User: The target is an amidase domain-containing protein from Paenibacillus, possibly just one domain of it.

Target sequence: MATLASLNKTAIANYAKNNKAKDSPASGGSNVSYYDFSQISGNWDCTNFVSHALLAGGAIPYDTNGSGISSKGWYYRSLSNRSSSWSGVPNLHDFLVNNTTKGPAGSATTYSTFKYNPNSGYPYAIGDILQFYLSGSYNNWRHSTIITEYYETNTALVLGALVTGRSGKGSYNNNQKAEEVYPGDSKRVIKLSGYYK

Starting minibinder: MKVIVITIKKNSVNIRLLRVREDGIRILPYYFYLYRSKDGKELKFDYFNARTSKLSRYTIRNEEDLIKALELIINVIKKFLKEE

Backbone model:
């Protein structure tokens, strides 16, 4: 039975804060050149960015050893040899919430502000993933980010999330209120439970 | 700008260490909550560190426990004031 190990969510959030404004995606290692997905018309780098943040938190890829774009696993070897979950907003969600084999895992819930309650857990943590739906003609999950701070609303101890993400060169969310990314559209948290070795 | 807000109620005290951004957003990295237990017989002390997502919970039974809680609060405030 696969064992779930803890992710370092502080490291995930720190990666996001430190790398959101970079001109190009961070390398996963000296031999890996990560593609900036914003170079493809209509595409963003935001899920690739979140995948790098997960690596910074200690996640181990689930490499299916394929030779193209795989619907399984969570890994990046090159632009043409990767999992769809590495770079796709809905694909990362589907991988994380269904994964029991290897790599990061979590569960999804609707995002909302919450009131602090000492007898219940927090619905999300700094270092968890927050995704945004874009209604209208796109009509799909469009953007992936990392929760990097709690903010307090106008009501004491009613908290919400600030998010940090990178869509491409010169295009990023800098500790932005989740409610301001796509106002009025659906938002979901992927609460990370850890990773399988 | 750093702001410390203390709210005193009949059966509880909370202390919120807030960083207020130029746009008015209030970031809450550290929070303390001193309150009476459900049965009214014990004093409880919660410390939440949002940056590590760590909730620490204590029961205060005597003066020594209270002094330790106050020392923790002071130490966290010192850390908060030194942060950028």
């Amino acid at each position: 039975m696969a064992t779930l190990a803890s992710l370092n969510k502080t490291a995930i959030a720190n990666y996001a804060k430190n790398n959101k404004a970079k001109d190009s995606p961070a390398s996963g290692g000296s031999n890996v050149s990560y593609y900036d997905f914003s170079q493809i018309s209509g595409n963003w780098d935001c899920t690739n960015f979140v995948s790098h943040a997960l690596l910074a938190g200690g996640a181990i890829p689930y490499d299916t050893n394929g030779s193209g774009i795989s619907s399984k696993g969570w890994y990046y070897r090159s632009l043409s040899n990767r999992s769809s979950s590495w770079s796709g907003v809905p694909n990362l969600h589907d991988f994380l919430v269904n994964n029991t084999t290897k790599g990061p895992a979590g569960s999804a819930t609707t995002y909302s502000t919450f009131k602090y309650n000492p007898n219940s857990g927090y619905p999300y943590a700094i270092g968890d993933i927050l995704q945004f739906y874009l209604s209208g003609s796109y009509n799909n999950w469009r953007h992936s980010t990392i929760i990097t701070e709690y903010y307090e609303t106008n009501t004491a101890l009613v908290l919400g999330a600030l998010v940090t993400g990178r869509s491409g060169k010169g295009s990023y969310n800098n500790n932005q209120k989740a409610e301001e990314v796509y106002p009025g559209d659906s938002k979901r948290v992927i609460k990370l439970s850890g990773y399988y070795k | 700008m750093k702001v410390i807000v203390i709210t005193i109620k009949k059966n509880s005290v909370n202390i919120r260490l807030l960083r207020v951004r130029e746009d008015g957003i209030r970031i809450l990295p550290y929070y303390f909550y001193l309150y009476r237990s459900k049965d009214g017989k014990e004093l409880k002390f919660d410390y939440f560190n949002a940056r590590t997502s760590k909730l620490s919970r204590y029961t205060i039974r005597n003066e020594e426990d209270l002094i330790k809680a106050l020392e923790l609060i002071i130490n966290v405030i010192k850390k908060f004031l030194k942060e950028e």

Expert: All structures and binding effects discussed here are computed predictions, not measurements.

User: In the starting binder, our first template, R21 hydrogen-bonds to the backbone of target N175, and I25 rests on target L162 and K177. Is R21E/I25V predicted to be good or bad for binding?

Expert: Bad, by a wide margin. V25 keeps the same partners, but E21 loses the bond, and binder Y33 and Y35 leave target P118. Glutamate cannot donate a hydrogen bond as arginine does, which may contribute.

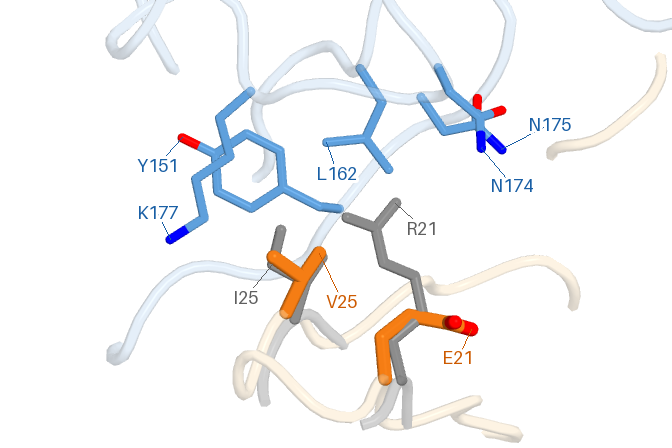
R21E/I25V near target L162, N175 and K177, with old side chains gray, new ones orange and target residues blue. The close-ups each come from a single predicted structure, whose polar contacts are dashed; the discussion ignores those that don't recur across predictions.

User: Binder R26 pairs backbones and forms a salt bridge with target E152, and bonds to T153's backbone. Is I25L/R26L expected to increase affinity?

Expert: No; a decrease is expected. L25 trades target K177 for Y151, and L26 keeps only the backbone pairing. Losing the charge opposite E152 is a plausible cause.

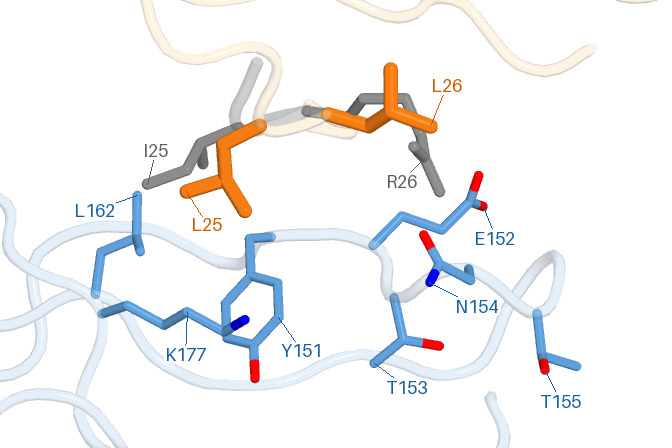
I25L/R26L beside target Y151, E152, L162 and K177.

User: Binder N14 touches target L157, while S53 grazes A125 and I126. Does N14F/S53F strengthen or weaken the modelled complex?

Expert: It weakens it greatly. F14 stays on L157 and F53 reaches target Y122, A125 and Y150, but binder Y33 loses Y116 and P118. The added bulk may unseat the binder's sheet.

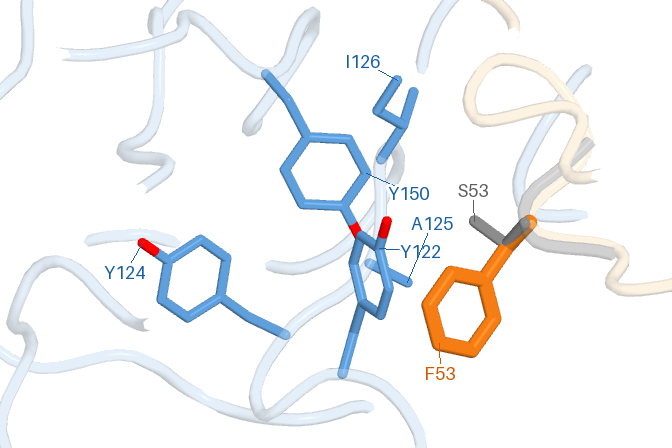
S53F among target Y122, A125, I126 and Y150.

User: Binder R16 salt-bridges target E152 and lies against A156 and L157; R51's backbone bonds to target T10. Does R16H/R51F undermine what the template does well?

Expert: Yes, severely, in the prediction. H16 retains L157 but offers E152 only a hydrogen bond, and F51 merely brushes T10 and I126. Shorter, mostly neutral histidine is probably a poor substitute beside an acid.

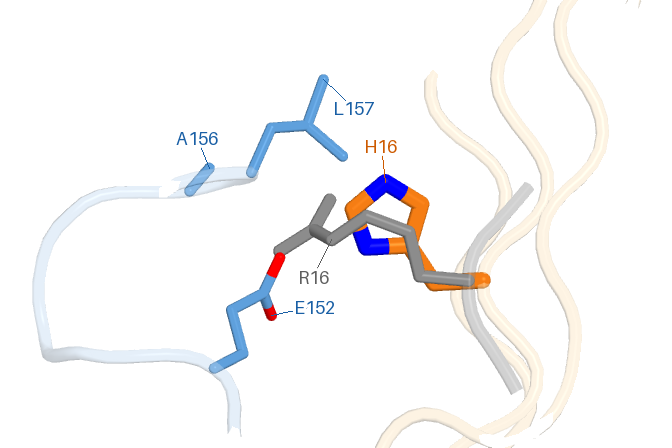
R16H with target E152, A156 and L157.

User: Binder F48 sits against target Y122 and Y150, and R57 touches P118 and bonds to its backbone. Is predicted binding diminished in F48Q/R57L?

Expert: Yes, sharply. Q48 hydrogen-bonds to Y122 but gives up Y150, and L57 has no lasting partner. Both the lost ring and the lost donor could matter.

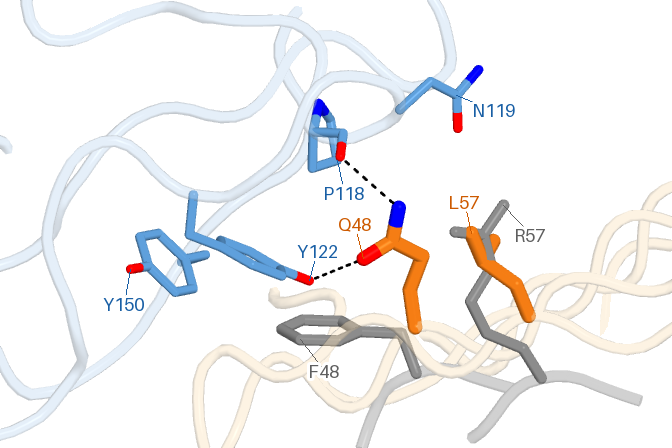
F48Q/R57L near target P118, Y122 and Y150.

User: Binder D46 hydrogen-bonds to target Y116, and F48 spans Y122 and Y150. Would the binder be predicted to bind better or worse after D46W/F48I?

Expert: Worse. W46 meets target P118, and I48 touches Y116 and Y122 but not Y150. Binder Y31 and Y33 also leave Y116, so the new nonpolar contacts seem not to repay those lost.

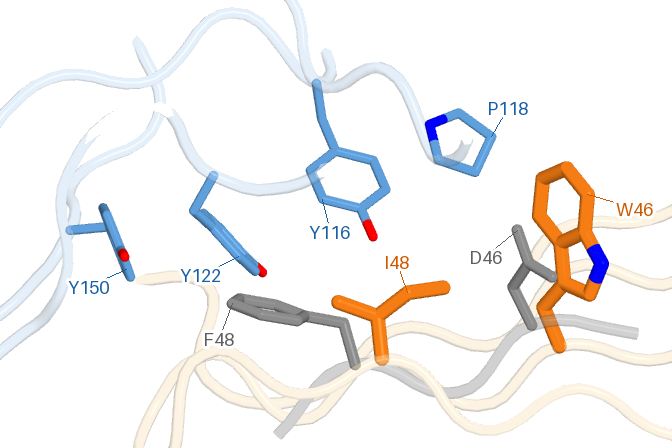
D46W/F48I with target Y116, P118, Y122 and Y150.

User: Binder Y33 covers target Y116 and P118, and R21 has its bond to N175. Good or bad for predicted binding: R21I/Y33N?

Expert: Bad. Neither new residue holds on to the target. Isoleucine's side chain cannot hydrogen-bond, and asparagine probably lacks the surface to cover those rings.

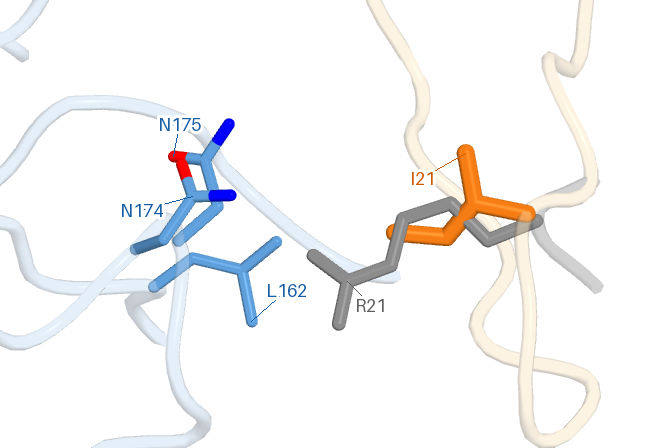
R21I near target L162, N174 and N175.

User: Binder N14 and Y31 both touch target L157, and Y31 also meets Y116. Is N14S/Y31M expected to increase affinity?

Expert: Yes, an increase is expected, and this becomes the template. Both positions keep their partners, while binder I25 adds target Y151 and R26 bonds to N154. Small serine and flexible methionine may let the binder settle closer, though their contributions cannot be separated.

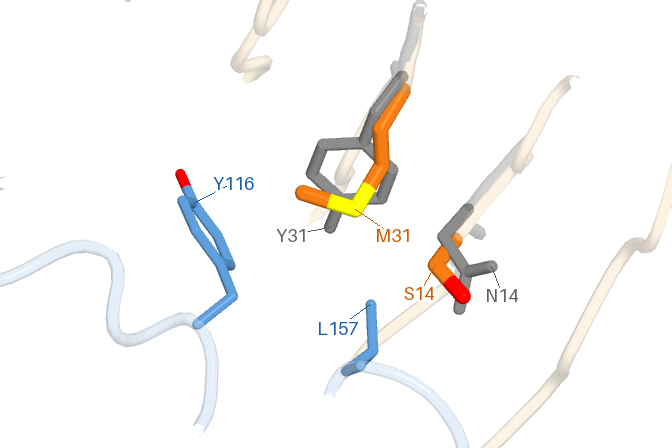
N14S/Y31M beside target Y116 and L157.

User: Binder R16 still salt-bridges target E152, and Y35 leans on P118. Does R16Q/Y35A strengthen or weaken the predicted complex?

Expert: It weakens it considerably. Q16 swaps the salt bridge for a hydrogen bond and loses target A156, while A35 falls short of P118. As with histidine, a neutral partner for E152 may be insufficient, though the missing tyrosine could also explain it.

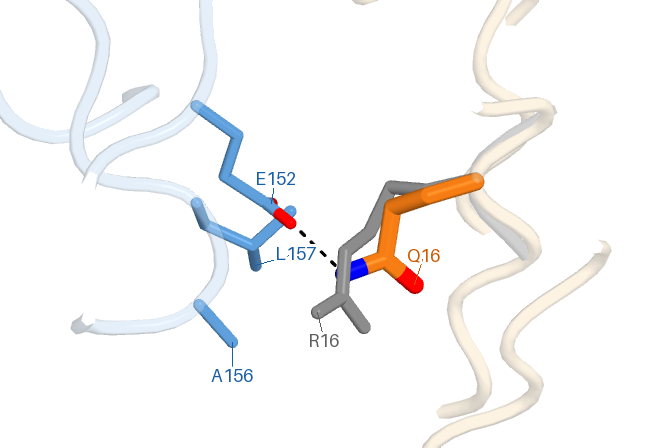
R16Q with target E152, A156 and L157.

User: Binder L18 skims target E152, and L55 lies on Y116. Does L18F/L55F undermine the template's predicted binding?

Expert: Yes, heavily. F18 gains nothing, F55 moves to target Y122, and binder S14 and S53 lose L157 and A125, respectively. The larger rings may disturb the fit.

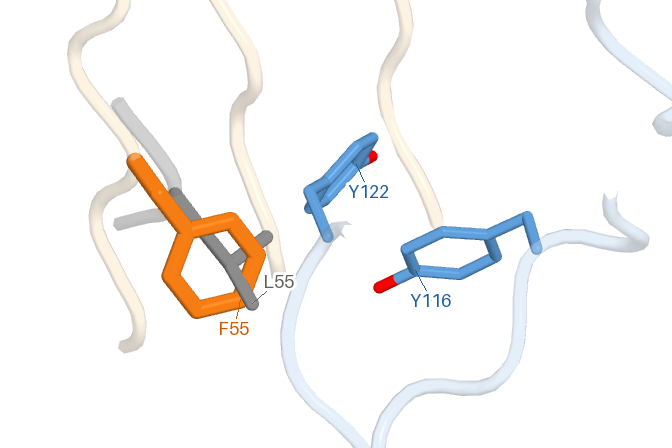
L55F beside target Y116 and Y122.

User: Binder Y33 now contacts target Y116, P118 and L157, and A50 touches Y150. Is modelled binding diminished in Y33M/A50E?

Expert: Yes, greatly. M33 keeps only Y116. E50 reaches target I126 and bonds to Y150's backbone, but brings its negative charge close to E149. Lost ring coverage, repulsion or both could be responsible.

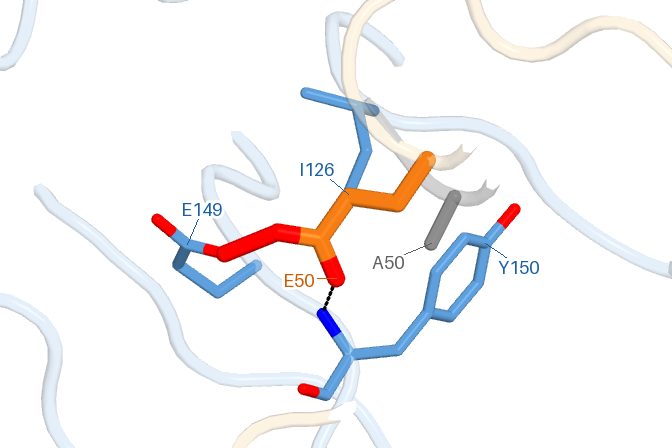
A50E with target I126, E149 and Y150.

User: Binder I27 touches target E149 and L162, and R57 holds P118. Should we expect better or worse binding after I27V/R57K?

Expert: Better, so this is the new template. V27 keeps E149 but loses L162, and K57 retains just the bond to P118's backbone, which leucine could not make. Contacts only shrink, so they don't explain the gain.

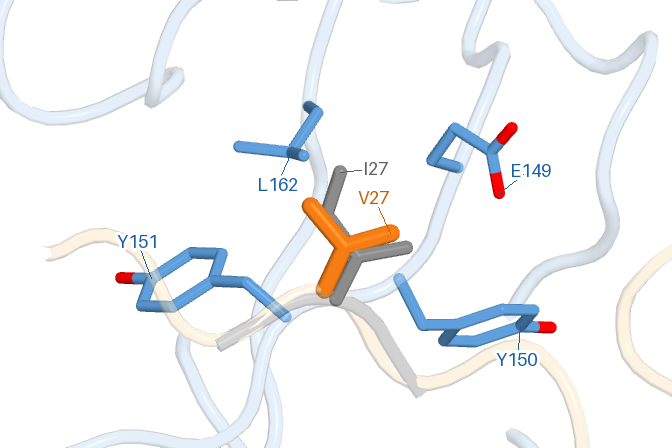
I27V near target E149, Y150, Y151 and L162.

User: Binder Y33 and A50 keep their partners, including target P118 and Y150, respectively. Is Y33F/A50D predicted to be good or bad for binding?

Expert: Neither, and the template stays. F33 preserves contact with target Y116, P118 and L157, suggesting the hydroxyl is dispensable. D50 loses Y150 and sits near E149, so a like charge there is not necessarily costly. That makes the missing ring more suspect in Y33M/A50E.

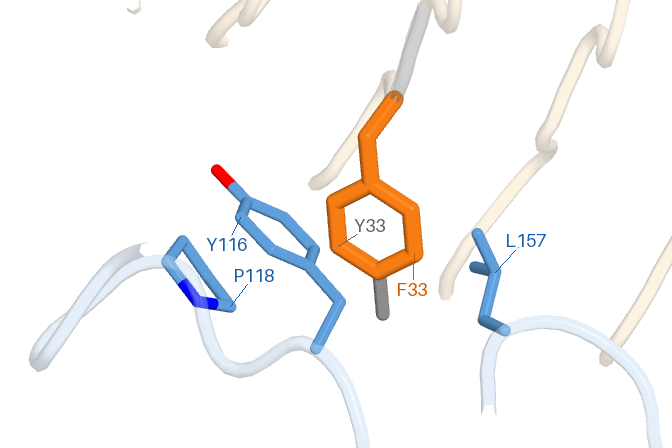
Y33F against target Y116, P118 and L157.

User: Binder K9, in the first strand, and I74, in the helix, have no persistent target partners. Is K9E/I74V expected to increase affinity?

Expert: Yes, an increase is expected, and both mutations join the template. Neither new residue engages the target, and binder M31 loses L157. The contacts offer no explanation; an effect on the binder's fold or charge is conceivable.

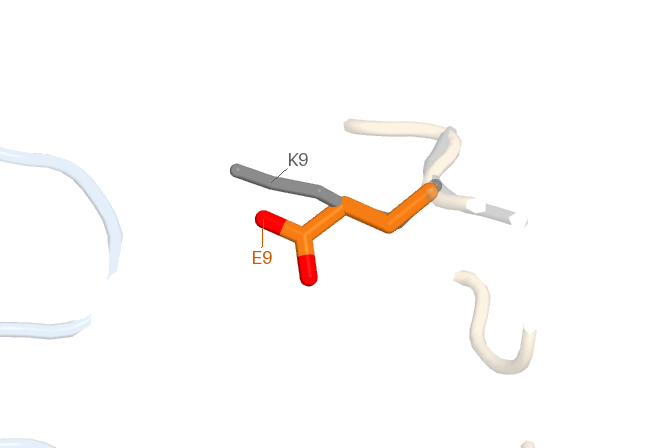
K9E on the binder, with no target residue close enough to draw.

User: Binder L28 pairs backbones with target Y150 and touches L159; L55 rests on Y116 and Y122. Does L28W/L55N strengthen or weaken the modelled complex?

Expert: It weakens it substantially. W28 keeps its partners and adds target Y116, E152 and L157, while N55 only hydrogen-bonds to Y116. Binder S14, R16 and D46 all lose some packing. Tryptophan may crowd its neighbours, or asparagine may cover the tyrosines poorly.

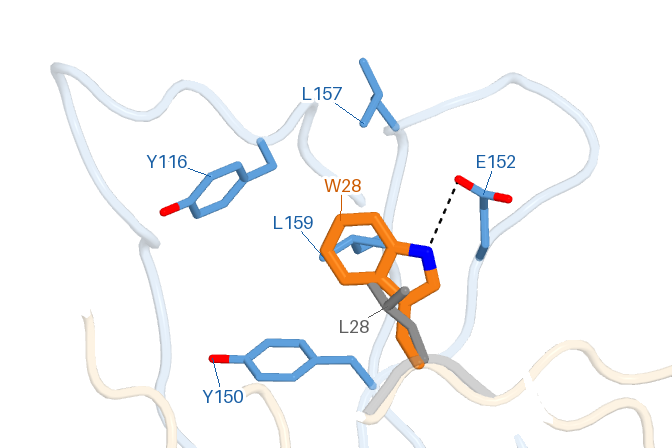
L28W among target Y116, Y150, E152, L157 and L159.

User: Binder S53 now nestles among target Y122, A125 and Y150, hydrogen-bonding with Y122, Y150 and I126's backbone. R21 still bonds to N175. Does R21L/S53I undermine the template?

Expert: Yes, weaker binding is predicted. L21 disengages, and I53 loses those bonds, lying instead against target K9, T10 and I126. Together with S53F, this suggests the site suits a small polar residue.

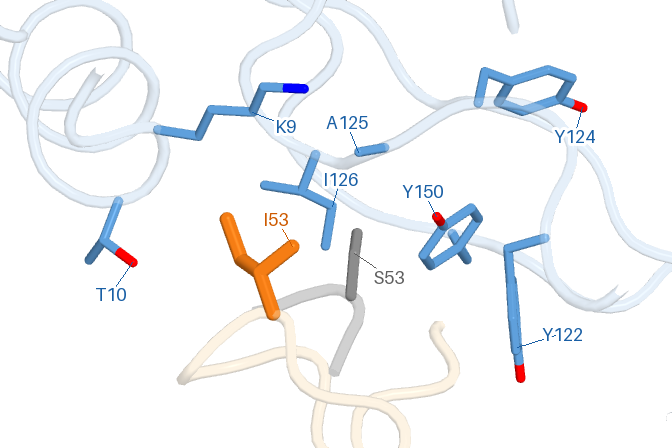
S53I near target K9, T10, Y122, I126 and Y150.

User: Binder R21 reaches target N175, and F48 bridges Y122 and Y150. Is predicted binding diminished in R21Q/F48W?

Expert: Yes, diminished. Q21 only brushes N175, perhaps being too short to bond. W48 keeps both tyrosines, but binder S53 loses its hydrogen bond to Y150, possibly through crowding.

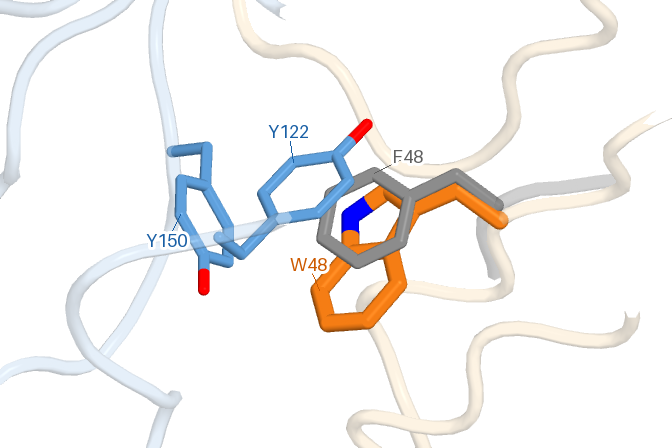
F48W against target Y122 and Y150.

User: Which design is best overall, and what does this target want?

Expert: The best carries N14S/Y31M, I27V/R57K and K9E/I74V. It is predicted to bind far better than the start, with a confidently modelled interface.

Final sequence: MKVIVITIEKNSVSIRLLRVREDGIRVLPYMFYLYRSKDGKELKFDYFNARTSKLSKYTIRNEEDLIKALELIVNVIKKFLKEE

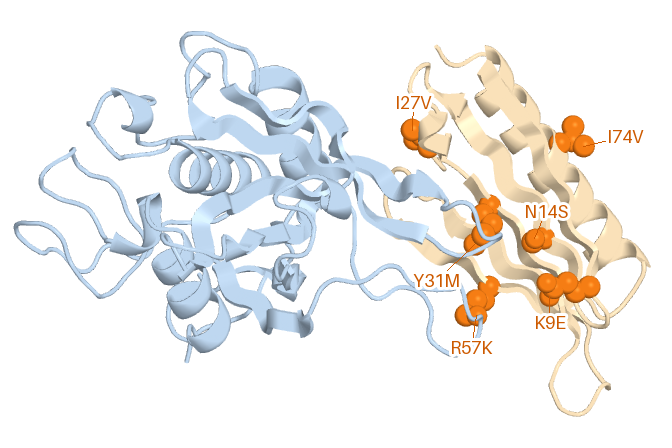
The final complex, with the target pale blue, the binder pale orange and side chains that differ from the start as orange spheres.

Since mutations came in pairs, preferences at single positions are inferences. The predictions favor backbone pairing of binder R26 and L28 with target E152 and Y150, and arginines at 16 and 26 to meet E152's charge. They favor long donors reaching the target backbone: R21 for N175, and lysine or arginine at 57 for P118.

Around target Y116, P118, Y122 and Y150, they favor a binder with tyrosine or phenylalanine at 33, Y35, F48, nonpolar M31 and L55, and hydrogen bonds from D46 and small S53. Binder S14, I25 and V27 complete the fit against target L157, L162 and E149, respectively.

The changes to avoid are removing those arginines or rings and adding bulk at 28, 48, 53 or 55. Such variants are predicted to bind more weakly, even when they make new contacts.